Client: The target is a putative acetyltransferase from Hyphomicrobiales, and the binder is a 72-residue minibinder.
Target sequence: MDITEVRIRPITEADAESFRQAVGTVARERIYIRLTDAPSAEGALAFVRSNIEHGNPQFVAEHDGAIVGWCDIVRPSLEAERHCGSLGMGIIPGWREHGIGRRLIHATLEAADDAEFLRVELTVNAHNERAIRLYRRVGFVEEGRKQKARFLEGEFRDVLVMGRLLAPRSSSGRLEGS
Starting binder: SFSPAMQALVDELKRLIEELLSLIFQLEYYGGDPSPDSKDPIQQRIIRQIKNTLEKMKEVVEEMIETAEEES

Predicted structure:
């Protein structure tokens, strides 16, 4: 494996099937995410198209034409909540612990900051110490713990709720009429 | 073929269907904790968005019915 050949870039529609397969690979491990198998092809394509249409940050780690990791932040449609985003990310087996996750989340959060996501939130299995350390390093803090929130492989798992706030912009922000 | 008015409504309905598919993906991807009495803020947000999309779809279908009656 040559980590220098991994490219971090925005997703395109052409990536939808490779993205779906990467999510499926992580889901089938039944350790890190709620899903236990790949999402539908139609759902994955619609998700990618929606993110592109709405300008939601969605980045992939690509090696040799295939997606080996992803990170996305999705803004809700309701006006009162449009300052928020929900983060999802994952890396397939064999590509972990090589700094790819840090590269993905940095690129995605930078794009979210530029798009004025004032709050980004996520959930993560409490036993996923490596992911939690990464999230803390980039400014996420624990906001709650849901006990026995998942049941996977015969074990109940706690789930952490974490949030990250963008530093407030000046009160003289853009108030220009349009 | 549809009239321009009906075609616009059909196109909007197709867009709303795709939005719903994305939200269903998101419900499985982000949410889905087995806690009926404990409300997951992320899951609640996605469910609310699904509800809003369904209401918009209902409004479009109602307008399609009215349009078909006017053009008959």
């Amino acid at each position: 494996m040559d980590i220098t050949e991994v490219r971090i870039r925005p997703i395109t529609e052409a990536d939808a099937e490779s993205f779906r397969q990467a999510v499926g690979t992580v889901a089938r491990e039944r350790i890190y995410i709620r899903l236990t198998d790949a999402p539908s092809a139609e759902g994955a394509l619609a998700f990618v198209r929606s993110n592109i249409e709405h300008g939601n940050p969605q980045f992939v780690a690509e090696h040799d034409g295939a997606i080996v990791g992803w990170c996305d932040i999705v803004r809700p449609s309701l006006e009162a909540e449009r300052h928020c985003g929900s983060l999802g990310m994952g890396i397939i087996p064999g590509w972990r612990e090589h700094g790819i996750g840090r590269r993905l989340i940095h690129a995605t959060l930078e794009a979210a900051d530029d798009a004025e996501f004032l709050r980004v939130e996520l959930t993560v299995n409490a036993h996923n110490e490596r992911a939690i350390r990464l999230y803390r390093r980039v400014g996420f803090v624990e906001e709650g713990r849901k006990q026995k929130a998942r049941f996977l492989e015969g074990e109940f798992r706690d789930v952490l709720v974490m949030g990250r706030l963008l530093a407030p912009r000046s009160s003289s922000g853009r108030l220009e009429g349009s | 073929s549809f009239s321009p008015a009906m075609q616009a409504l059909v196109d909007e309905l197709k867009r709303l269907i795709e939005e719903l598919l994305s939200l269903i993906f998101q419900l499985e991807y982000y949410g889905g904790d087995p806690s009926p009495d404990s409300k997951d803020p992320i899951q609640q947000r996605i469910i609310r968005q699904i509800k809003n999309t369904l209401e918009k779809m209902k409004e479009v279908v109602e307008e399609m019915i009215e349009t078909a009656e006017e053009e008959s």
Where does the binder sit, and what do the verdicts rest on?

Consultant: Structures and verdicts alike are computed, not measured: each call on binding is a prediction drawn from a modelled interface. The binder is two helices joined by a loop. On helix 1, binder Phe25 sits in a greasy patch of target Phe19, Pro39, Gly43, Ala44 and Phe47. In the loop, binder Tyr29 and Tyr30 reach target Trp70, Asp72 and Ser86, while binder Asp33 and Asp40 form salt bridges with target Lys146. On helix 2, binder Arg45 and Arg48 face target Glu81, and Arg45 also pairs with Glu121. Binder Gln49 lies against target Pro76 and Ser77.

Client: Start with Y29F, at the beginning of the loop. What does it do?

Consultant: Predicted binding is much weaker, so the starting design remains the current lead. Tyr29 packs against target Phe47, Trp70, Asp72 and Gly88, and hydrogen-bonds to Trp70 and Asp72. With Phe29, the model offers no placement it can trust. Phenylalanine keeps the aromatic ring but lacks the hydroxyl, so the likely cost is the lost polar contact.

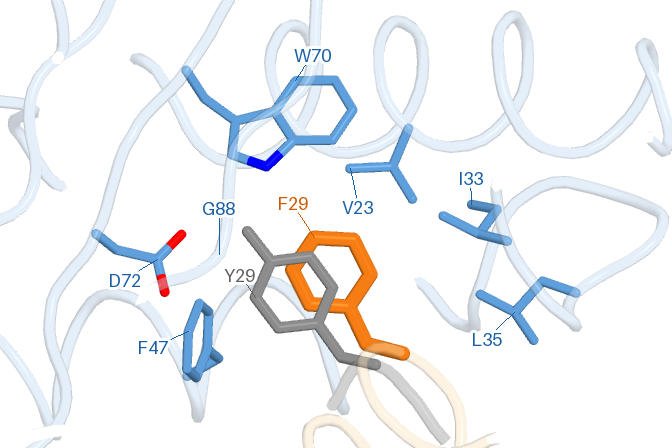
Y29F, with the old side chain in gray, the new one in orange and target residues including Trp70, Asp72 and Gly88 in blue. Dashes in these pictures mark polar contacts in a single prediction; some don't hold up in repeat predictions, and the text doesn't count them.

Client: Next is E28T/Y30K, at the end of helix 1 and in the loop.

Consultant: This candidate is predicted to bind better and becomes the current lead. Glu28 had only marginal contact with target Arg34 and Leu35; Thr28 packs against target Pro39. Tyr30 touched Val74, Ser86 and Leu87 and hydrogen-bonded to Asp72 and Ser86; Lys30 keeps a hydrogen bond to Ser86. The whole pose shifts, and the binder's Glu18 loses its salt bridge with target Arg49. A positive side chain plausibly suits the ground near target Asp72, but the two edits came together, so neither can claim the gain.

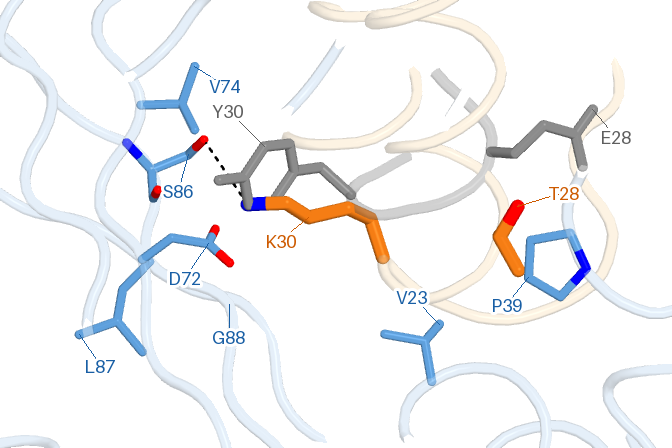
Y30K and E28T, shown with target residues including Pro39, Asp72, Ser86 and Leu87.

Client: Now a single loop edit, G32A.

Consultant: Predicted binding is improved again, and Ala32 is carried forward. Gly32 merely grazed target Arg150 and Leu152. Ala32 packs against target Thr123, Val124, Asn125 and Val159, and its backbone hydrogen-bonds to Thr123. Binder Asp40 gives up a salt bridge with target Arg150 in this pose, yet the prediction still rises. The inference is that a small methyl group adds contact without demanding much room.

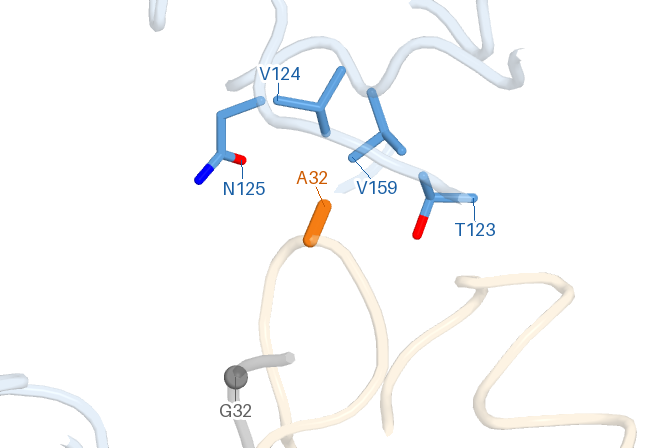
G32A, shown with target Thr123, Val124, Asn125 and Val159.

Client: What about three larger aromatics at once, L21F/P34F/K39W?

Consultant: Together they are expected to hurt badly, and the current lead stays. Leu21, on helix 1, sat near target Glu42, Gly43 and Ala46; Phe21 packs against Glu42. In the loop, Pro34 packed on target Arg30, whereas Phe34 makes only slight contact with Arg34. Lys39 offered a backbone hydrogen bond to target Lys146; Trp39 packs on Lys146 and Val161 instead. Meanwhile binder Phe25 and Tyr29 both lose contact with target Val23. Added bulk may disturb the neighbouring contacts, though the candidate cannot say which edit is responsible.

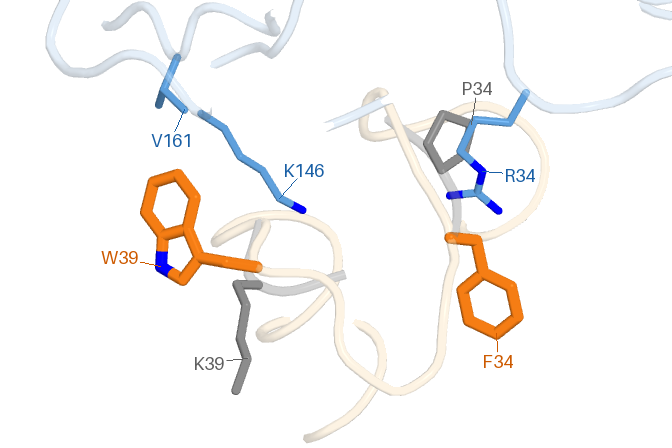
P34F and K39W, shown with target Arg34, Lys146 and Val161.

Client: Then T28L/A32G, which puts glycine back at position 32.

Consultant: Predicted binding is far weaker, and the lead is unchanged. Leu28 trades target Pro39 for Leu35. Gly32 loses the packing on target Thr123, Val124, Asn125 and Val159, along with the backbone hydrogen bond to Thr123. Binder Asp33 also drops its salt bridge with target Arg150, although Tyr29 picks up hydrogen bonds to Trp70 and Gly88. Losing the alanine methyl fits the earlier gain from G32A, but T28L may share the blame.

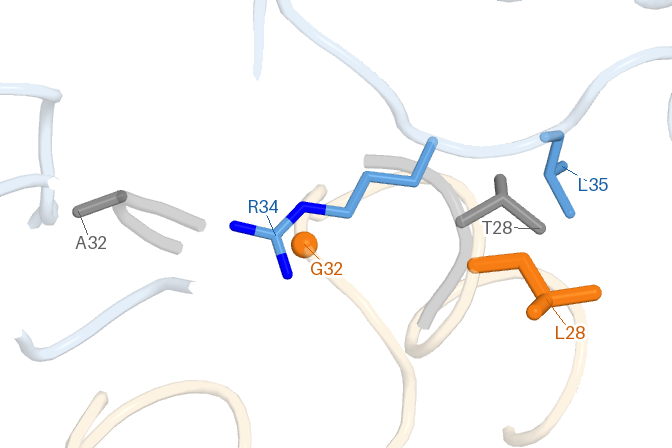
A32G and T28L, shown with target Arg34 and Leu35.

Client: Take F25Y/R45I, one edit on each helix.

Consultant: The pair is predicted to bind much worse and is not kept. Phe25 packs among target Phe19, Val23, Pro39, Gly43, Ala44 and Phe47, while Arg45 holds salt bridges with target Glu81 and Glu121. Neither replacement gets a reliable position in the model. Isoleucine has no charge with which to answer those two acids; whether the tyrosine hydroxyl also does harm cannot be separated here.

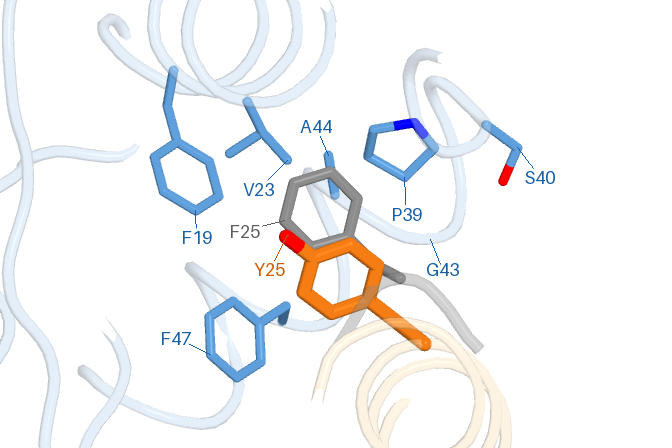
F25Y, shown with target residues including Phe19, Val23, Pro39, Ala44 and Phe47.

Client: And K30E/P41I?

Consultant: A large predicted loss, so the lead keeps Lys30 and Pro41. In the lead, Lys30 forms a salt bridge with target Asp72, hydrogen-bonds to Ser86 and packs on Leu87 and Gly88. Pro41, at the start of helix 2, packs on target Thr123 and Lys146. Neither new side chain is placed with confidence. Glu30 would set a negative charge near Asp72, a probable source of repulsion, but P41I could contribute too.

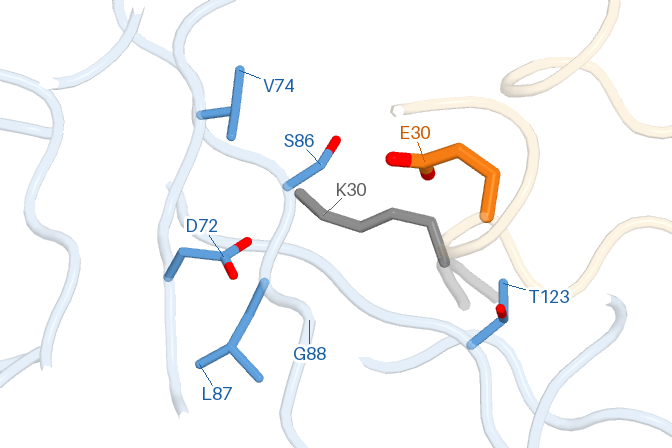
K30E, shown with target residues including Asp72, Ser86, Leu87 and Gly88.

Client: Q49E is a lone edit on helix 2. How does that one fare?

Consultant: Predicted binding is essentially unchanged, and Gln49 stays in the lead. Gln49 packs on target Pro76 and hydrogen-bonds to Ser77. Glu49 keeps all of that and adds packing on Ser77, but it brings a negative charge close to target Glu81. The extra contact and the like charge may roughly offset each other.

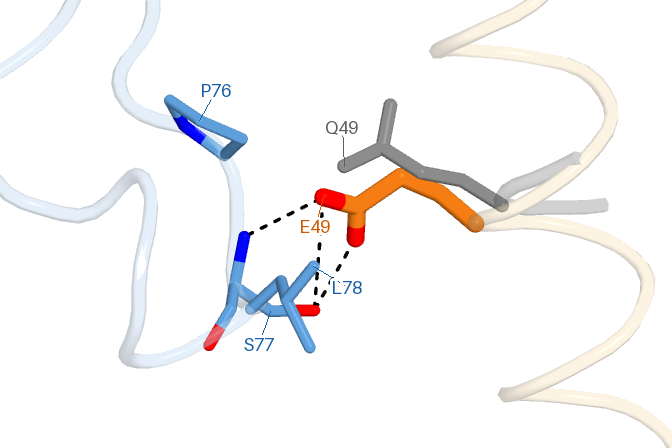
Q49E, shown with target Pro76, Ser77 and Leu78.

Client: What happens with S22M/F25M/A32L?

Consultant: Predicted binding is sharply reduced, and none of the three is adopted. Ser22 packs on target Ala46 and Phe47, Phe25 fills the greasy patch beside it, and Ala32 lies against Thr123, Val124, Asn125 and Val159. The model cannot settle any of the replacements. Methionine is greasy but not aromatic, and leucine is bulkier than alanine; either difference could matter, and the candidate does not tell them apart.

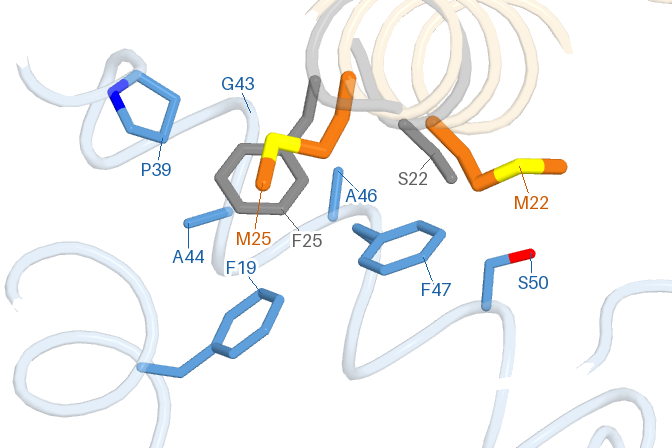
F25M and S22M, shown with target residues including Phe19, Pro39, Ala44, Ala46 and Phe47.

Client: Consider Q26K/D33L/R48K, spread over helix 1, the loop and helix 2.

Consultant: This combination is expected to hurt a great deal, so the lead stands. Gln26 packs on target Phe47, Asp33 pairs with target Arg150, and Arg48 pairs with target Glu81. All three contacts become uncertain in the new model. Leu33 cannot replace the charge of Asp33, whereas Lys48 does keep a positive charge, so the first is the easier loss to rationalise. The share of each edit remains unknown.

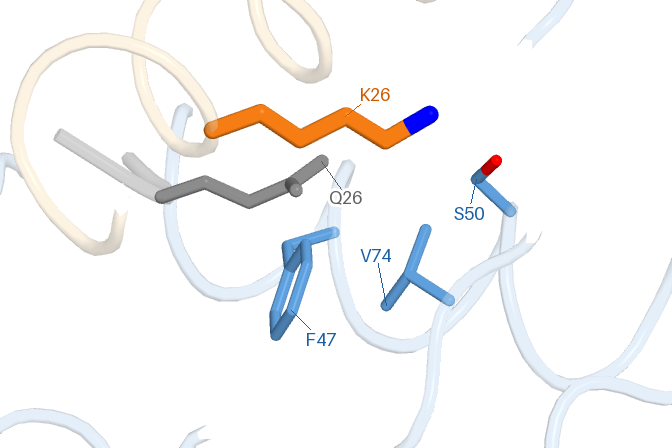
Q26K, shown with target Phe47, Ser50 and Val74.

Client: Now S1N/G31P/Q43A.

Consultant: Predicted binding is stronger, and all three edits enter the current lead. Positions 1 and 43 have no lasting contact with the target before or after. In the loop, Gly31 barely met target Thr123, while Pro31 makes a backbone hydrogen bond to target Tyr32. Against that, Asp33 loses its salt bridge with Arg150, Pro34 its packing on Arg30, and Lys39 its backbone hydrogen bond to Lys146. The contacts alone do not explain the improvement, nor do they show which edit matters.

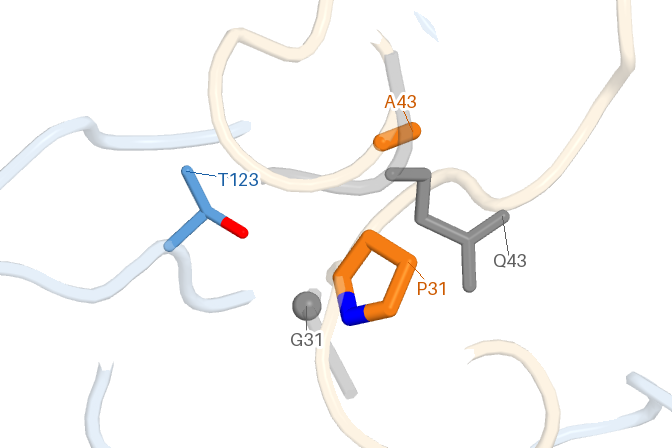
G31P and Q43A, shown with target Thr123.

Client: Try Y29K/R45L on that lead.

Consultant: The pair is predicted to bind far worse and is dropped. Tyr29 touches target Val23, Phe47, Trp70, Asp72 and Gly88 and hydrogen-bonds to Asp72; Arg45 bridges Glu81 and Glu121. Neither Lys29 nor Leu45 has a dependable pose. Lysine supplies a charge but no aromatic ring, and leucine supplies no charge, so both exchanges look unfavourable without either being proven at fault.

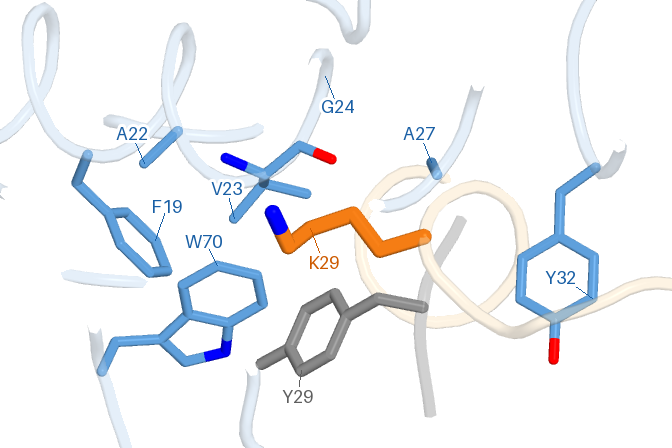
Y29K, shown with target residues including Phe19, Val23, Ala27, Tyr32 and Trp70.

Client: And F25Q/K39W/R45Q?

Consultant: Again a steep predicted drop, with no change of lead. Phe25 leaves its patch for a polar glutamine, Arg45 gives up its charge, and Lys39, which only skims target Lys146, becomes tryptophan. No new side chain is confidently placed. A polar group is a poor match for the greasy surroundings of position 25, though the other two edits may also weigh on the result.

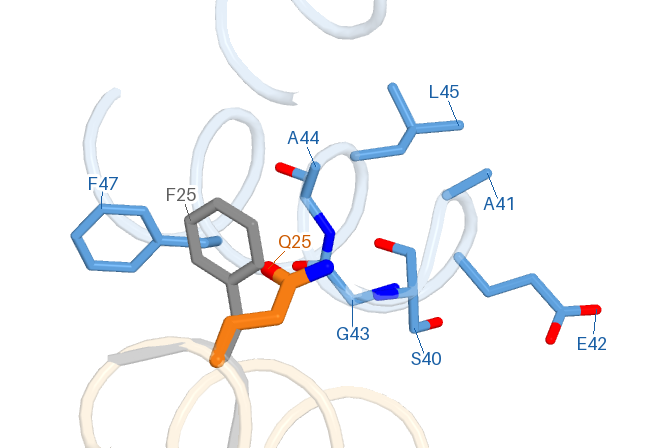
F25Q, shown with target residues including Ser40, Gly43, Ala44 and Phe47.

Client: D40N changes just one loop residue. What is its effect?

Consultant: Predicted binding is much reduced, and Asp40 is retained. Oddly, Asn40 keeps the hydrogen bond and packing that Asp40 has with target Thr123. The losses lie elsewhere: backbone hydrogen bonds from binder Tyr29 to Arg30 and from Pro31 to Tyr32, plus Pro41's packing on Thr123. The edit removes a negative charge on a side of the interface where the target has Lys146 and Arg150, which may count, but the contacts do not fully explain so large a fall.

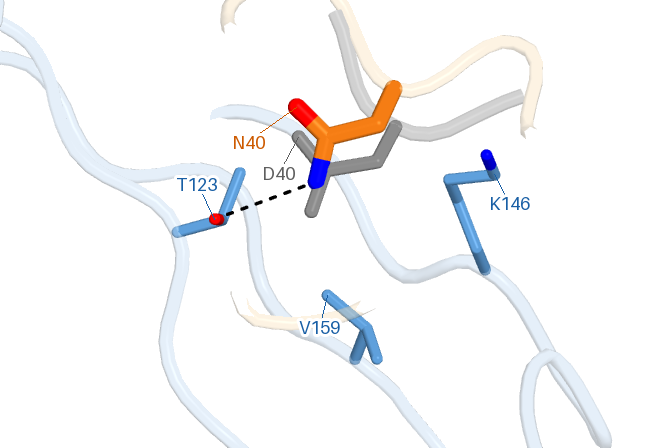
D40N, shown with target Thr123, Lys146 and Val159.

Client: What does K30L do?

Consultant: It is predicted to bind much worse, so Lys30 remains. Lys30's salt bridge with target Asp72, its hydrogen bonds to Ser86 and its packing on Leu87 and Gly88 all disappear, leaving a backbone hydrogen bond to Arg34. Binder Ser22, Phe25 and Tyr29 each lose a contact as well. A greasy leucine cannot answer the charge of Asp72, the likeliest reason for the fall.

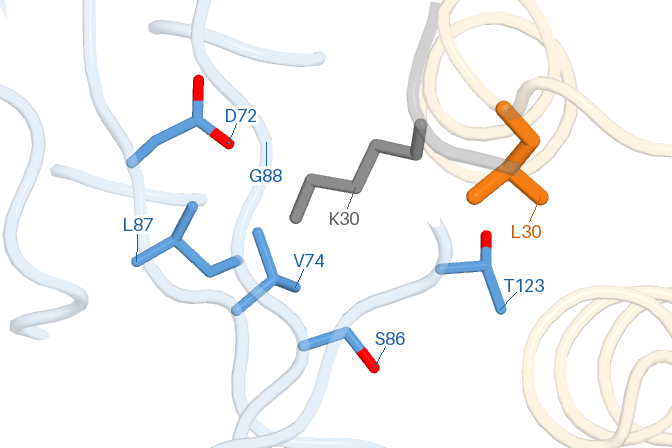
K30L, shown with target residues including Asp72, Ser86, Leu87 and Gly88.

Client: Which design comes out on top overall?

Consultant: The lead set by S1N/G31P/Q43A, which also carries E28T, Y30K and G32A. Its predicted binding is far stronger than the starting design's, and its modelled interface is confident.
Final binder: NFSPAMQALVDELKRLIEELLSLIFQLTYKPADPSPDSKDPIAQRIIRQIKNTLEKMKEVVEEMIETAEEES

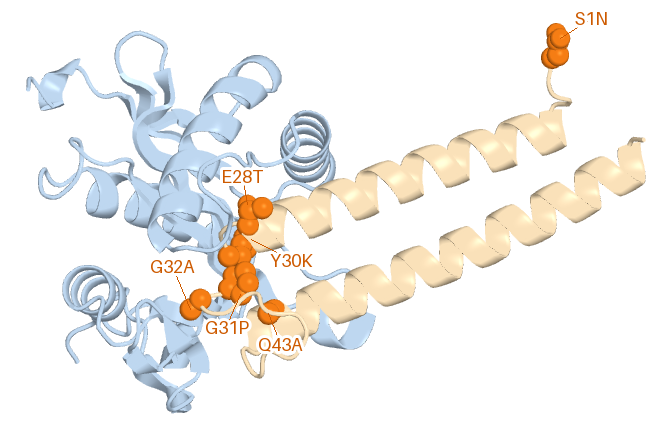
The whole final complex, with the target in pale blue, the binder in pale orange and the side chains that differ from the start as orange spheres.

Client: So what does this target want from a binder?

Consultant: The predictions favor an aromatic residue with a hydroxyl at position 29, between target Phe47, Trp70 and Asp72; removing the hydroxyl alone is costly. Position 30 favors lysine, facing Asp72 and Ser86: leucine alone fails there, and glutamate fails alongside another edit. At position 32, a small alanine beats glycine beside Thr123 and Val159, while leucine appears only in a losing group. Position 40 favors aspartate over asparagine, for reasons the contacts leave partly open.

Other lessons are softer because the edits came in groups. Phenylalanine at 25 suits the greasy patch around Phe19, Ala44 and Phe47; tyrosine, methionine and glutamine all sit in losing candidates. Arginine at 45 suits Glu81 and Glu121, and every uncharged replacement appears in a losing candidate. Position 49 tolerates glutamine or glutamate. Proline at 31 arrives with a gain it cannot claim alone. What to avoid, then, is a negative or greasy side chain facing Asp72, the loss of Tyr29's hydroxyl, and, more tentatively, polar groups in the Phe25 patch or bulky ones at position 32.